The target is YfiT, a metal-dependent hydrolase from Priestia, and the binder is a nanobody. The site spans several helices and a stretch of strands, mixing aromatic side chains with charged and polar ones.

Target sequence: METTIVKLNEWVVKLPKKLEVLSEAEASNRPAPKKWSPKEIVGHLCDSAIHNLQRFINVQHEKNPCVLTPYKQDEWVELQHYQDTSMKEVVALWRSLNKQIASVLLHIPIEKHMYQFELGDGKFVSLQWLAKDYIAHLEHHIKQIDAQMPLGGKEDEKRT

Starting nanobody: QVQLQESGGGLVQPGGSLRLSCAASGFTFSDSDMSWVRQAPGKGLEVVSDIDGEDGEGYYADSVRGRFTISRDNAKNTLYLQMNSLKPEDTAVYYCAKPVRLPEGPGNTYRGPGTQVTVSS

This is the structural model for those sequences.
């Protein structure tokens, strides 16, 4: 759990700074008609934060196992209207949500780390594993943003 | 493809010890997160212990903390669960499990056929 929280706190500082170099036009640019812009990718990370903040809290006080309900990512990004919002505002939302996630994870007592979620089809994962997976998902999409950055060669080398 | 095979279960008296093994194949074991899960008679599945694939950190359910130890041998592609101070409530089928994530979807979990542990006088 400690490694997961350290990684998240580092991204809360690093990701906003990384994104400052994008103009609004660059942030709103979809690389293809059915691909998300950098702004929409950050917006999806906000949606992920909203759903996972609820999961990290609910598993601590609801009956175990807690059912993990998937959400419709494309519909969420569309209905949030991130393309009509400034990148600065979307990044501010992302930062605030992830500061709160870091706080919630930090206060989970050790006896709750192995509380479990049910994924369906007899599949289960622990709370500590889902928190690790949340960071892995974040890092996956940061690589996706890096591929769309203006000086991608330098940033790609630094980010790997 | 992914194959997991548990062994080392059996009948043991309360206070006894067992060591479970899980032979793994069909994936890169050395970097994989692994778990032990159990199902007691008439109960649902319980995640008993996790081991982190990157740093090797072990996690334990409160009911087994201090009694069970998860470990791995990457050279043998084998996961272990050392179970000490066994209690009747530890009676269950024990499964070796591999949680995996998919890039854009919910995770998946592979598990073996299980091994029976019975703690009875």

The structures and changes in binding described here all come from computation, not measurement. Each step makes one or two swaps in the nanobody and is compared with the current lead, initially the starting design.

Q: Binder Asp33 hydrogen-bonds to target Trp129 and forms a salt bridge with Lys132, while binder Arg101 pairs with target Asp133. Does D33N+R101K retain, exceed or fall short of the starting design's binding?

A: It is predicted to fall far short, with no reliable bound pose. Both swaps look mild, but one removes a charge and the other shortens a charge's reach. Either could be responsible.

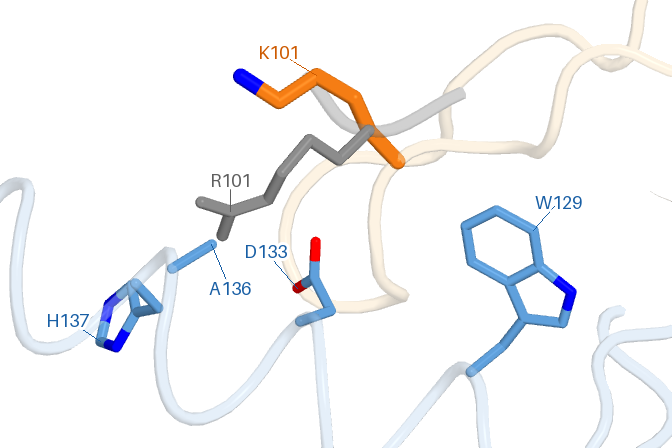
R101K beside target Trp129, Asp133 and His137, with the old side chain gray, the new one orange and target residues blue. Here and below, any dashes link polar atoms that lie close in one sampled model; the text counts only contacts that most of the models share.

Q: With those same contacts at stake, how does D33Y+R101V look for binding?

A: Poor; predicted binding deteriorates. The tyrosine still rests against target Trp129 and Lys132, but the valine only grazes the target. Losing both salt bridges and the hydrogen bond is a likely cost.

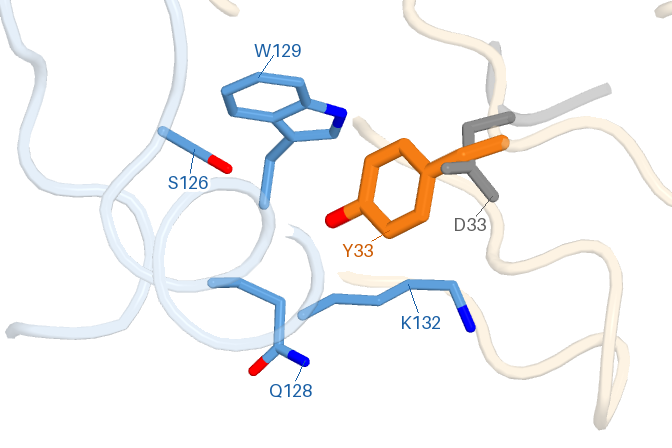
D33Y near target Gln128, Trp129 and Lys132.

Q: Binder Tyr59, in CDR2, hydrogen-bonds to the target's Met1 backbone and lies against Met114 and Gln128. If I introduce Y59L+R101M, also replacing the arginine paired with target Asp133, does binding go down?

A: Yes, it drops sharply in the prediction, and no dependable pose emerges. Neither greasy side chain can make its predecessor's polar contact, though their separate effects are unknown.

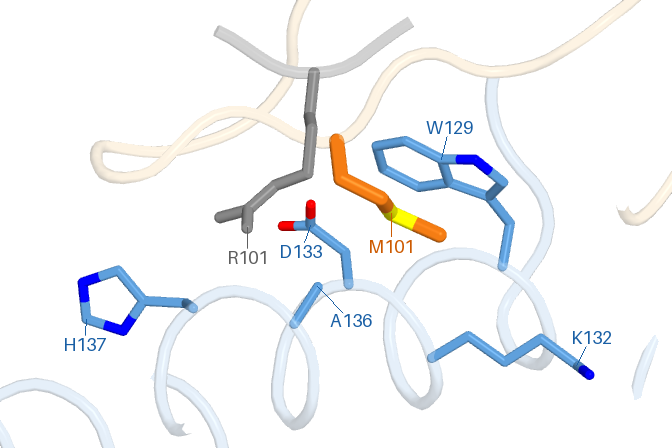
R101M near target Asp133, Ala136 and His137.

Q: Binder Glu54, in CDR2, forms a salt bridge with target Lys7. Does E54D match, beat or trail the current lead?

A: It trails in predicted binding, and its placement is uncertain. Aspartate keeps the charge but is one carbon shorter, so it may struggle to reach that lysine.

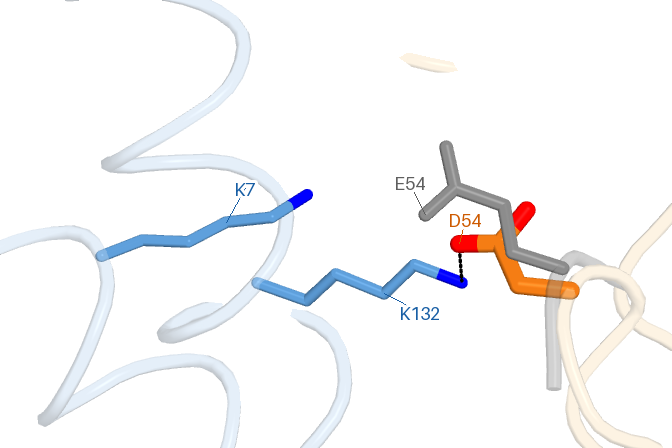
E54D with target Lys7 and Lys132.

Q: How does D33A look on its own, trimming the CDR1 side chain that engages target Trp129 and Lys132?

A: Very poor; computed binding deteriorates steeply, leaving no trustworthy pose. This single swap shows that the aspartate matters, probably because its carboxylate serves both partners at once.

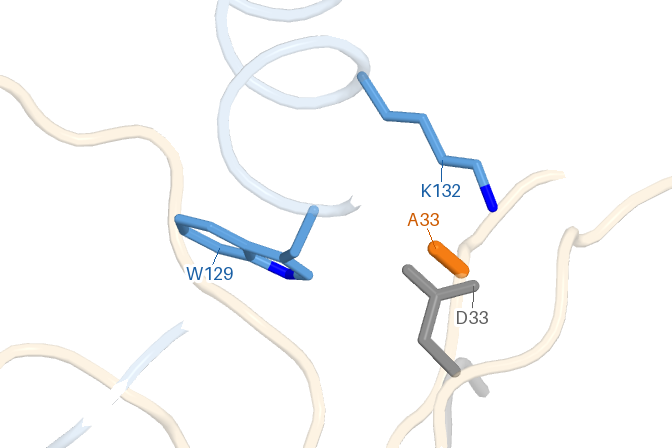
D33A with target Trp129 and Lys132.

Q: Binder Thr109, in CDR3, leans on target Lys123. If I introduce T109V, does binding go down?

A: No, predicted binding rises greatly, and this becomes the current lead. Valine keeps the contact, while the binder's framework residues Leu45 and Val47 gain contacts with target Gly122 and Phe124, respectively. A methyl in place of a hydroxyl may better suit the lysine's hydrocarbon stem and help the framework settle against the strands.

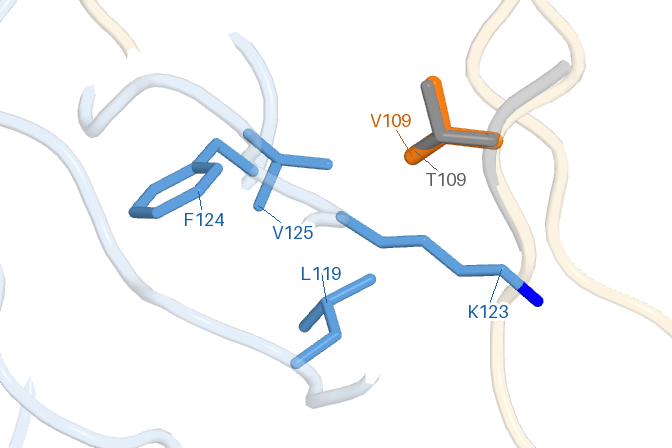
T109V among target Leu119, Lys123, Phe124 and Val125.

Q: Binder Arg101, in CDR3, pairs with target Asp133 and touches His137. Does R101P retain, exceed or fall short of the current lead's binding?

A: It exceeds it in the prediction and is carried forward. Proline gives up the salt bridge and sits against target Trp129. Perhaps that bridge does not repay the cost of pinning down a long, flexible arginine.

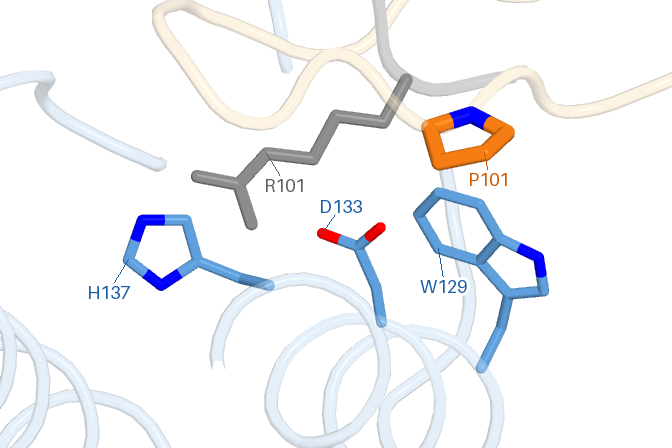
R101P beside target Trp129, Asp133 and His137.

Q: Binder Pro99, also in CDR3, rests on target Trp129. How does P99L look?

A: Unremarkable, with modelled binding about unchanged, so proline stays. Leucine touches the same tryptophan, apparently doing the same nonpolar job.

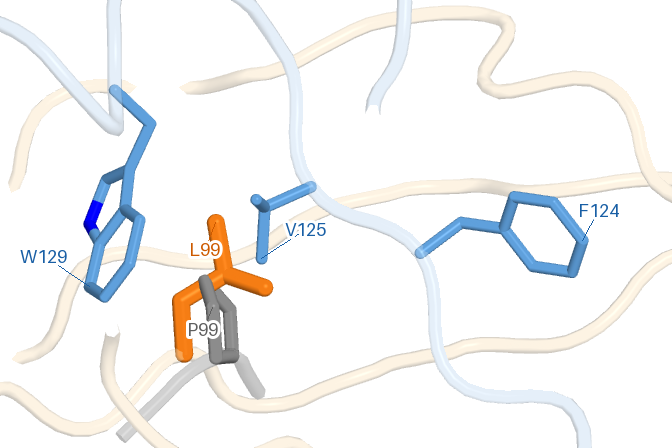
P99L near target Phe124, Val125 and Trp129.

Q: Binder Glu54 still pairs with target Lys7. If I introduce E54D into the current lead, does binding go down?

A: No, it is predicted to hold about steady, and glutamate stays. The aspartate pairs with target Lys132 instead, and binder Leu102 gains a backbone hydrogen bond to target Asp133. These may offset the lost bridge, suggesting that a swap's cost depends on the surrounding design.

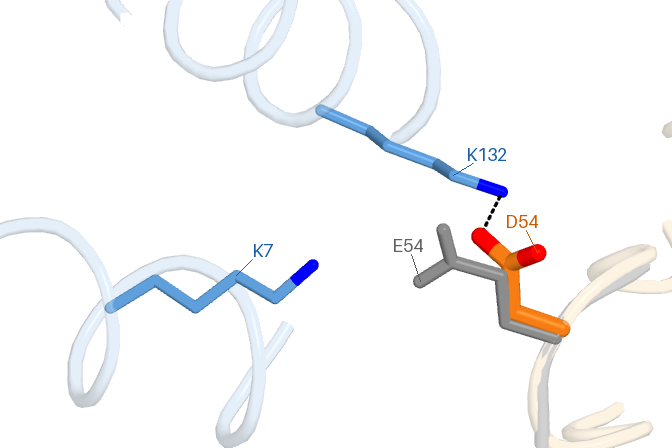
E54D alongside target Lys7 and Lys132.

Q: P99W replaces the proline against target Trp129 with a second tryptophan. Does it match, beat or trail the current lead?

A: It trails far behind in predicted binding, without a credible pose. Since leucine is tolerated here, the double ring is probably too bulky.

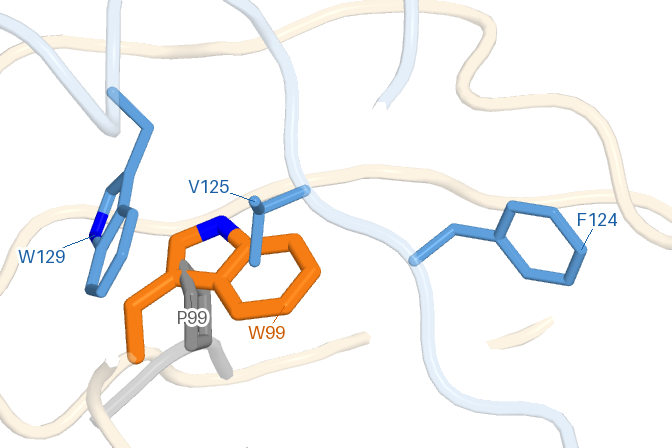
P99W near target Phe124, Val125 and Trp129.

Q: Binder Tyr59 contacts target Met1, His113, Met114 and Gln128. Binder Pro103, in CDR3, touches target His140 and makes a backbone hydrogen bond to His137. How does Y59H+P103Q look?

A: Very poor; expected binding falls heavily. The new histidine keeps only target Gln128, hydrogen-bonding to it while binder Asp50 loses its own bond there. The new glutamine merely brushes the target. Losing tyrosine's broad coverage may matter, but either swap could contribute.

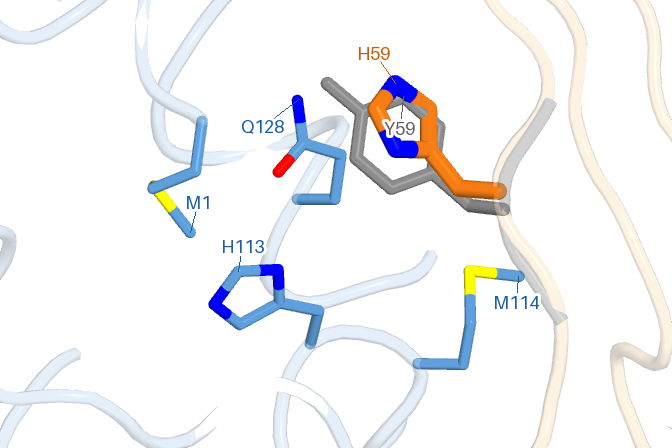
Y59H among target Met1, His113, Met114 and Gln128.

Q: Binder Ser32, in CDR1, has no lasting target contact, and binder Glu57, in CDR2, just skims target Met1. If I introduce S32A+E57K, does binding go down?

A: No, computed binding goes up, and both swaps join the current lead. Neither new residue holds a steady contact with the target, so contacts explain neither the gain nor which swap supplies it.

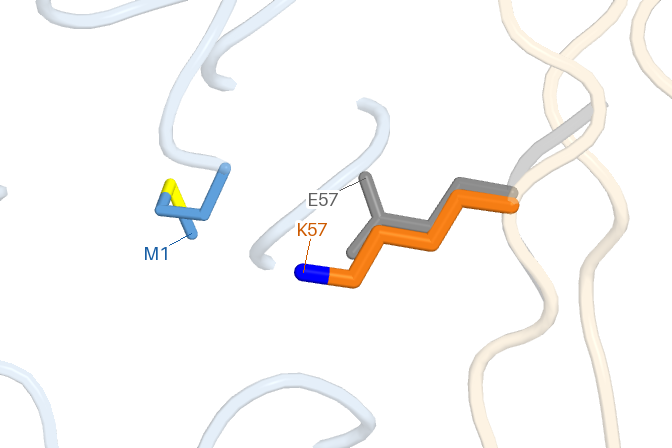
E57K near target Met1.

Q: Binder Pro101 lies against target Trp129. Does P101G retain, exceed or fall short of the current lead's binding?

A: It is predicted to roughly retain it, and proline stays. Glycine hardly reaches target Trp129 and Asp133, while binder Asn108 gains packing against target Lys123. Proline's earlier benefit may thus owe more to removing arginine than to adding a ring.

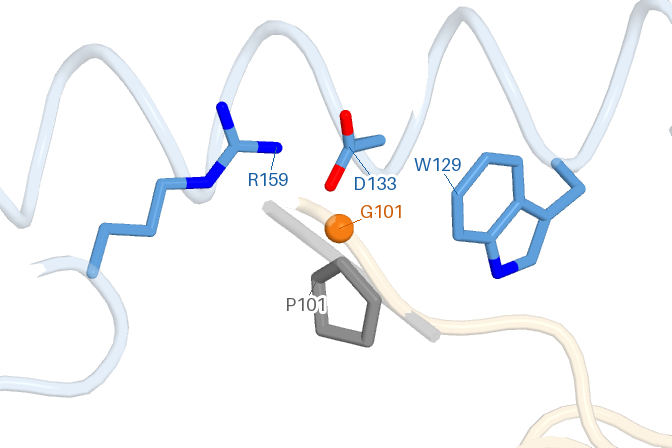
P101G with target Trp129, Asp133 and Arg159.

Q: Binder Pro101 touches target Trp129, while binder Pro103 now only grazes target His137 and His140. How does P101G+P103W look?

A: Unremarkable; predicted binding is about the same, so the current lead stands. The new tryptophan hydrogen-bonds to target Asp133 and covers both histidines, and binder Leu102 meets target Leu68, Leu119 and Trp129. The added contacts bring no evident net benefit.

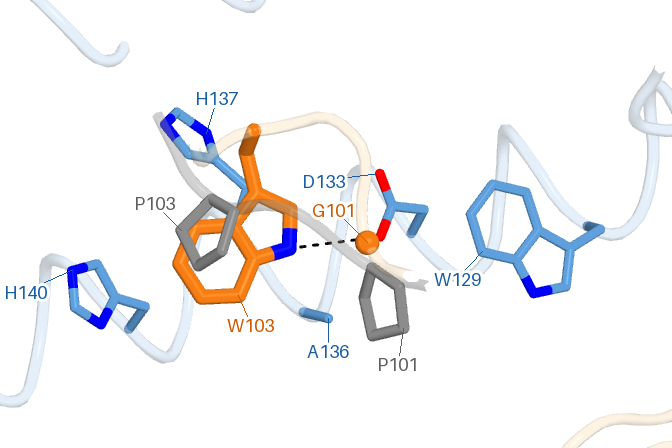
P101G+P103W near target Trp129, Asp133, His137 and His140.

Q: Binder Val109 sits against target Lys123. If I restore threonine with V109T, does binding go down?

A: Yes, modelled binding drops steeply. Threonine makes only glancing contact with target Lys123 and Phe124. The two side chains are nearly the same size, so polarity is the likely problem.

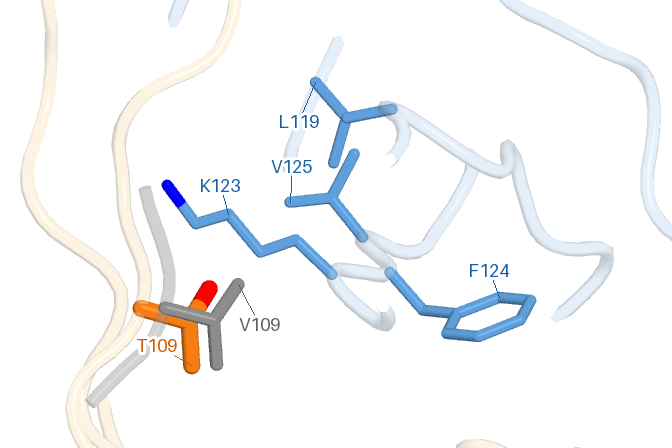
V109T among target Leu119, Lys123, Phe124 and Val125.

Q: Binder Asp33 engages target Trp129 and Lys132, and binder Asp55, in CDR2, hydrogen-bonds to target Thr3. Does D33W+D55S match, beat or trail the current lead?

A: It trails badly in predicted binding. The new tryptophan lies across target Gln128, Trp129 and Lys132 without aspartate's polar bonds, and serine loses hold of target Thr3. Binder Asp50 and Tyr59 also lose hydrogen bonds. New contacts, including a salt bridge from binder Glu54 to target Lys132, apparently cannot compensate.

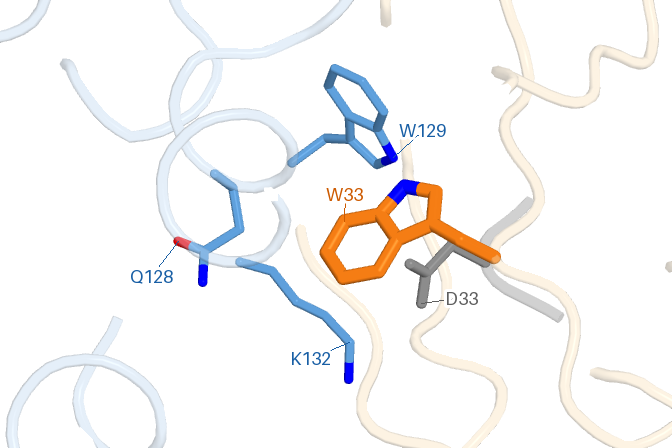
D33W beside target Gln128, Trp129 and Lys132.

The best design of the series carries S32A+E57K+R101P+T109V. It is predicted to bind far better than the start, with a confidently modelled interface.

Final nanobody: QVQLQESGGGLVQPGGSLRLSCAASGFTFSDADMSWVRQAPGKGLEVVSDIDGEDGKGYYADSVRGRFTISRDNAKNTLYLQMNSLKPEDTAVYYCAKPVPLPEGPGNVYRGPGTQVTVSS

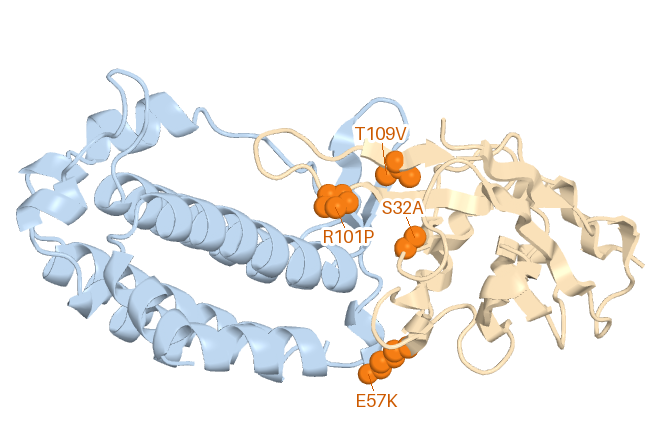
The whole final complex, with the target pale blue, the binder pale orange and side chains that differ from the start as orange spheres.

So what does YfiT want? The predictions favor a binder with aspartate at 33, facing target Trp129 and Lys132, and nonpolar valine at 109, against target Lys123. Near that same tryptophan, they favor proline or leucine at binder position 99 and compact proline or glycine at 101. Binder Ala32 and Lys57 are favored as a pair, for unclear reasons.

The modelled interface also rests on binder Leu45 and Val47 along target Gln116 and Phe124, binder Asp50 bonding to target Ser126 and Gln128, and binder Asp52 pairing with target Lys132, though none of these is varied. Binder Tyr59 and Glu54 look worth keeping, with the caveats that the first is never swapped alone and the second tolerates aspartate in one background.

The predictions argue against removing the carboxylate at 33, putting tryptophan at 99, keeping arginine at 101 or placing threonine's hydroxyl at 109.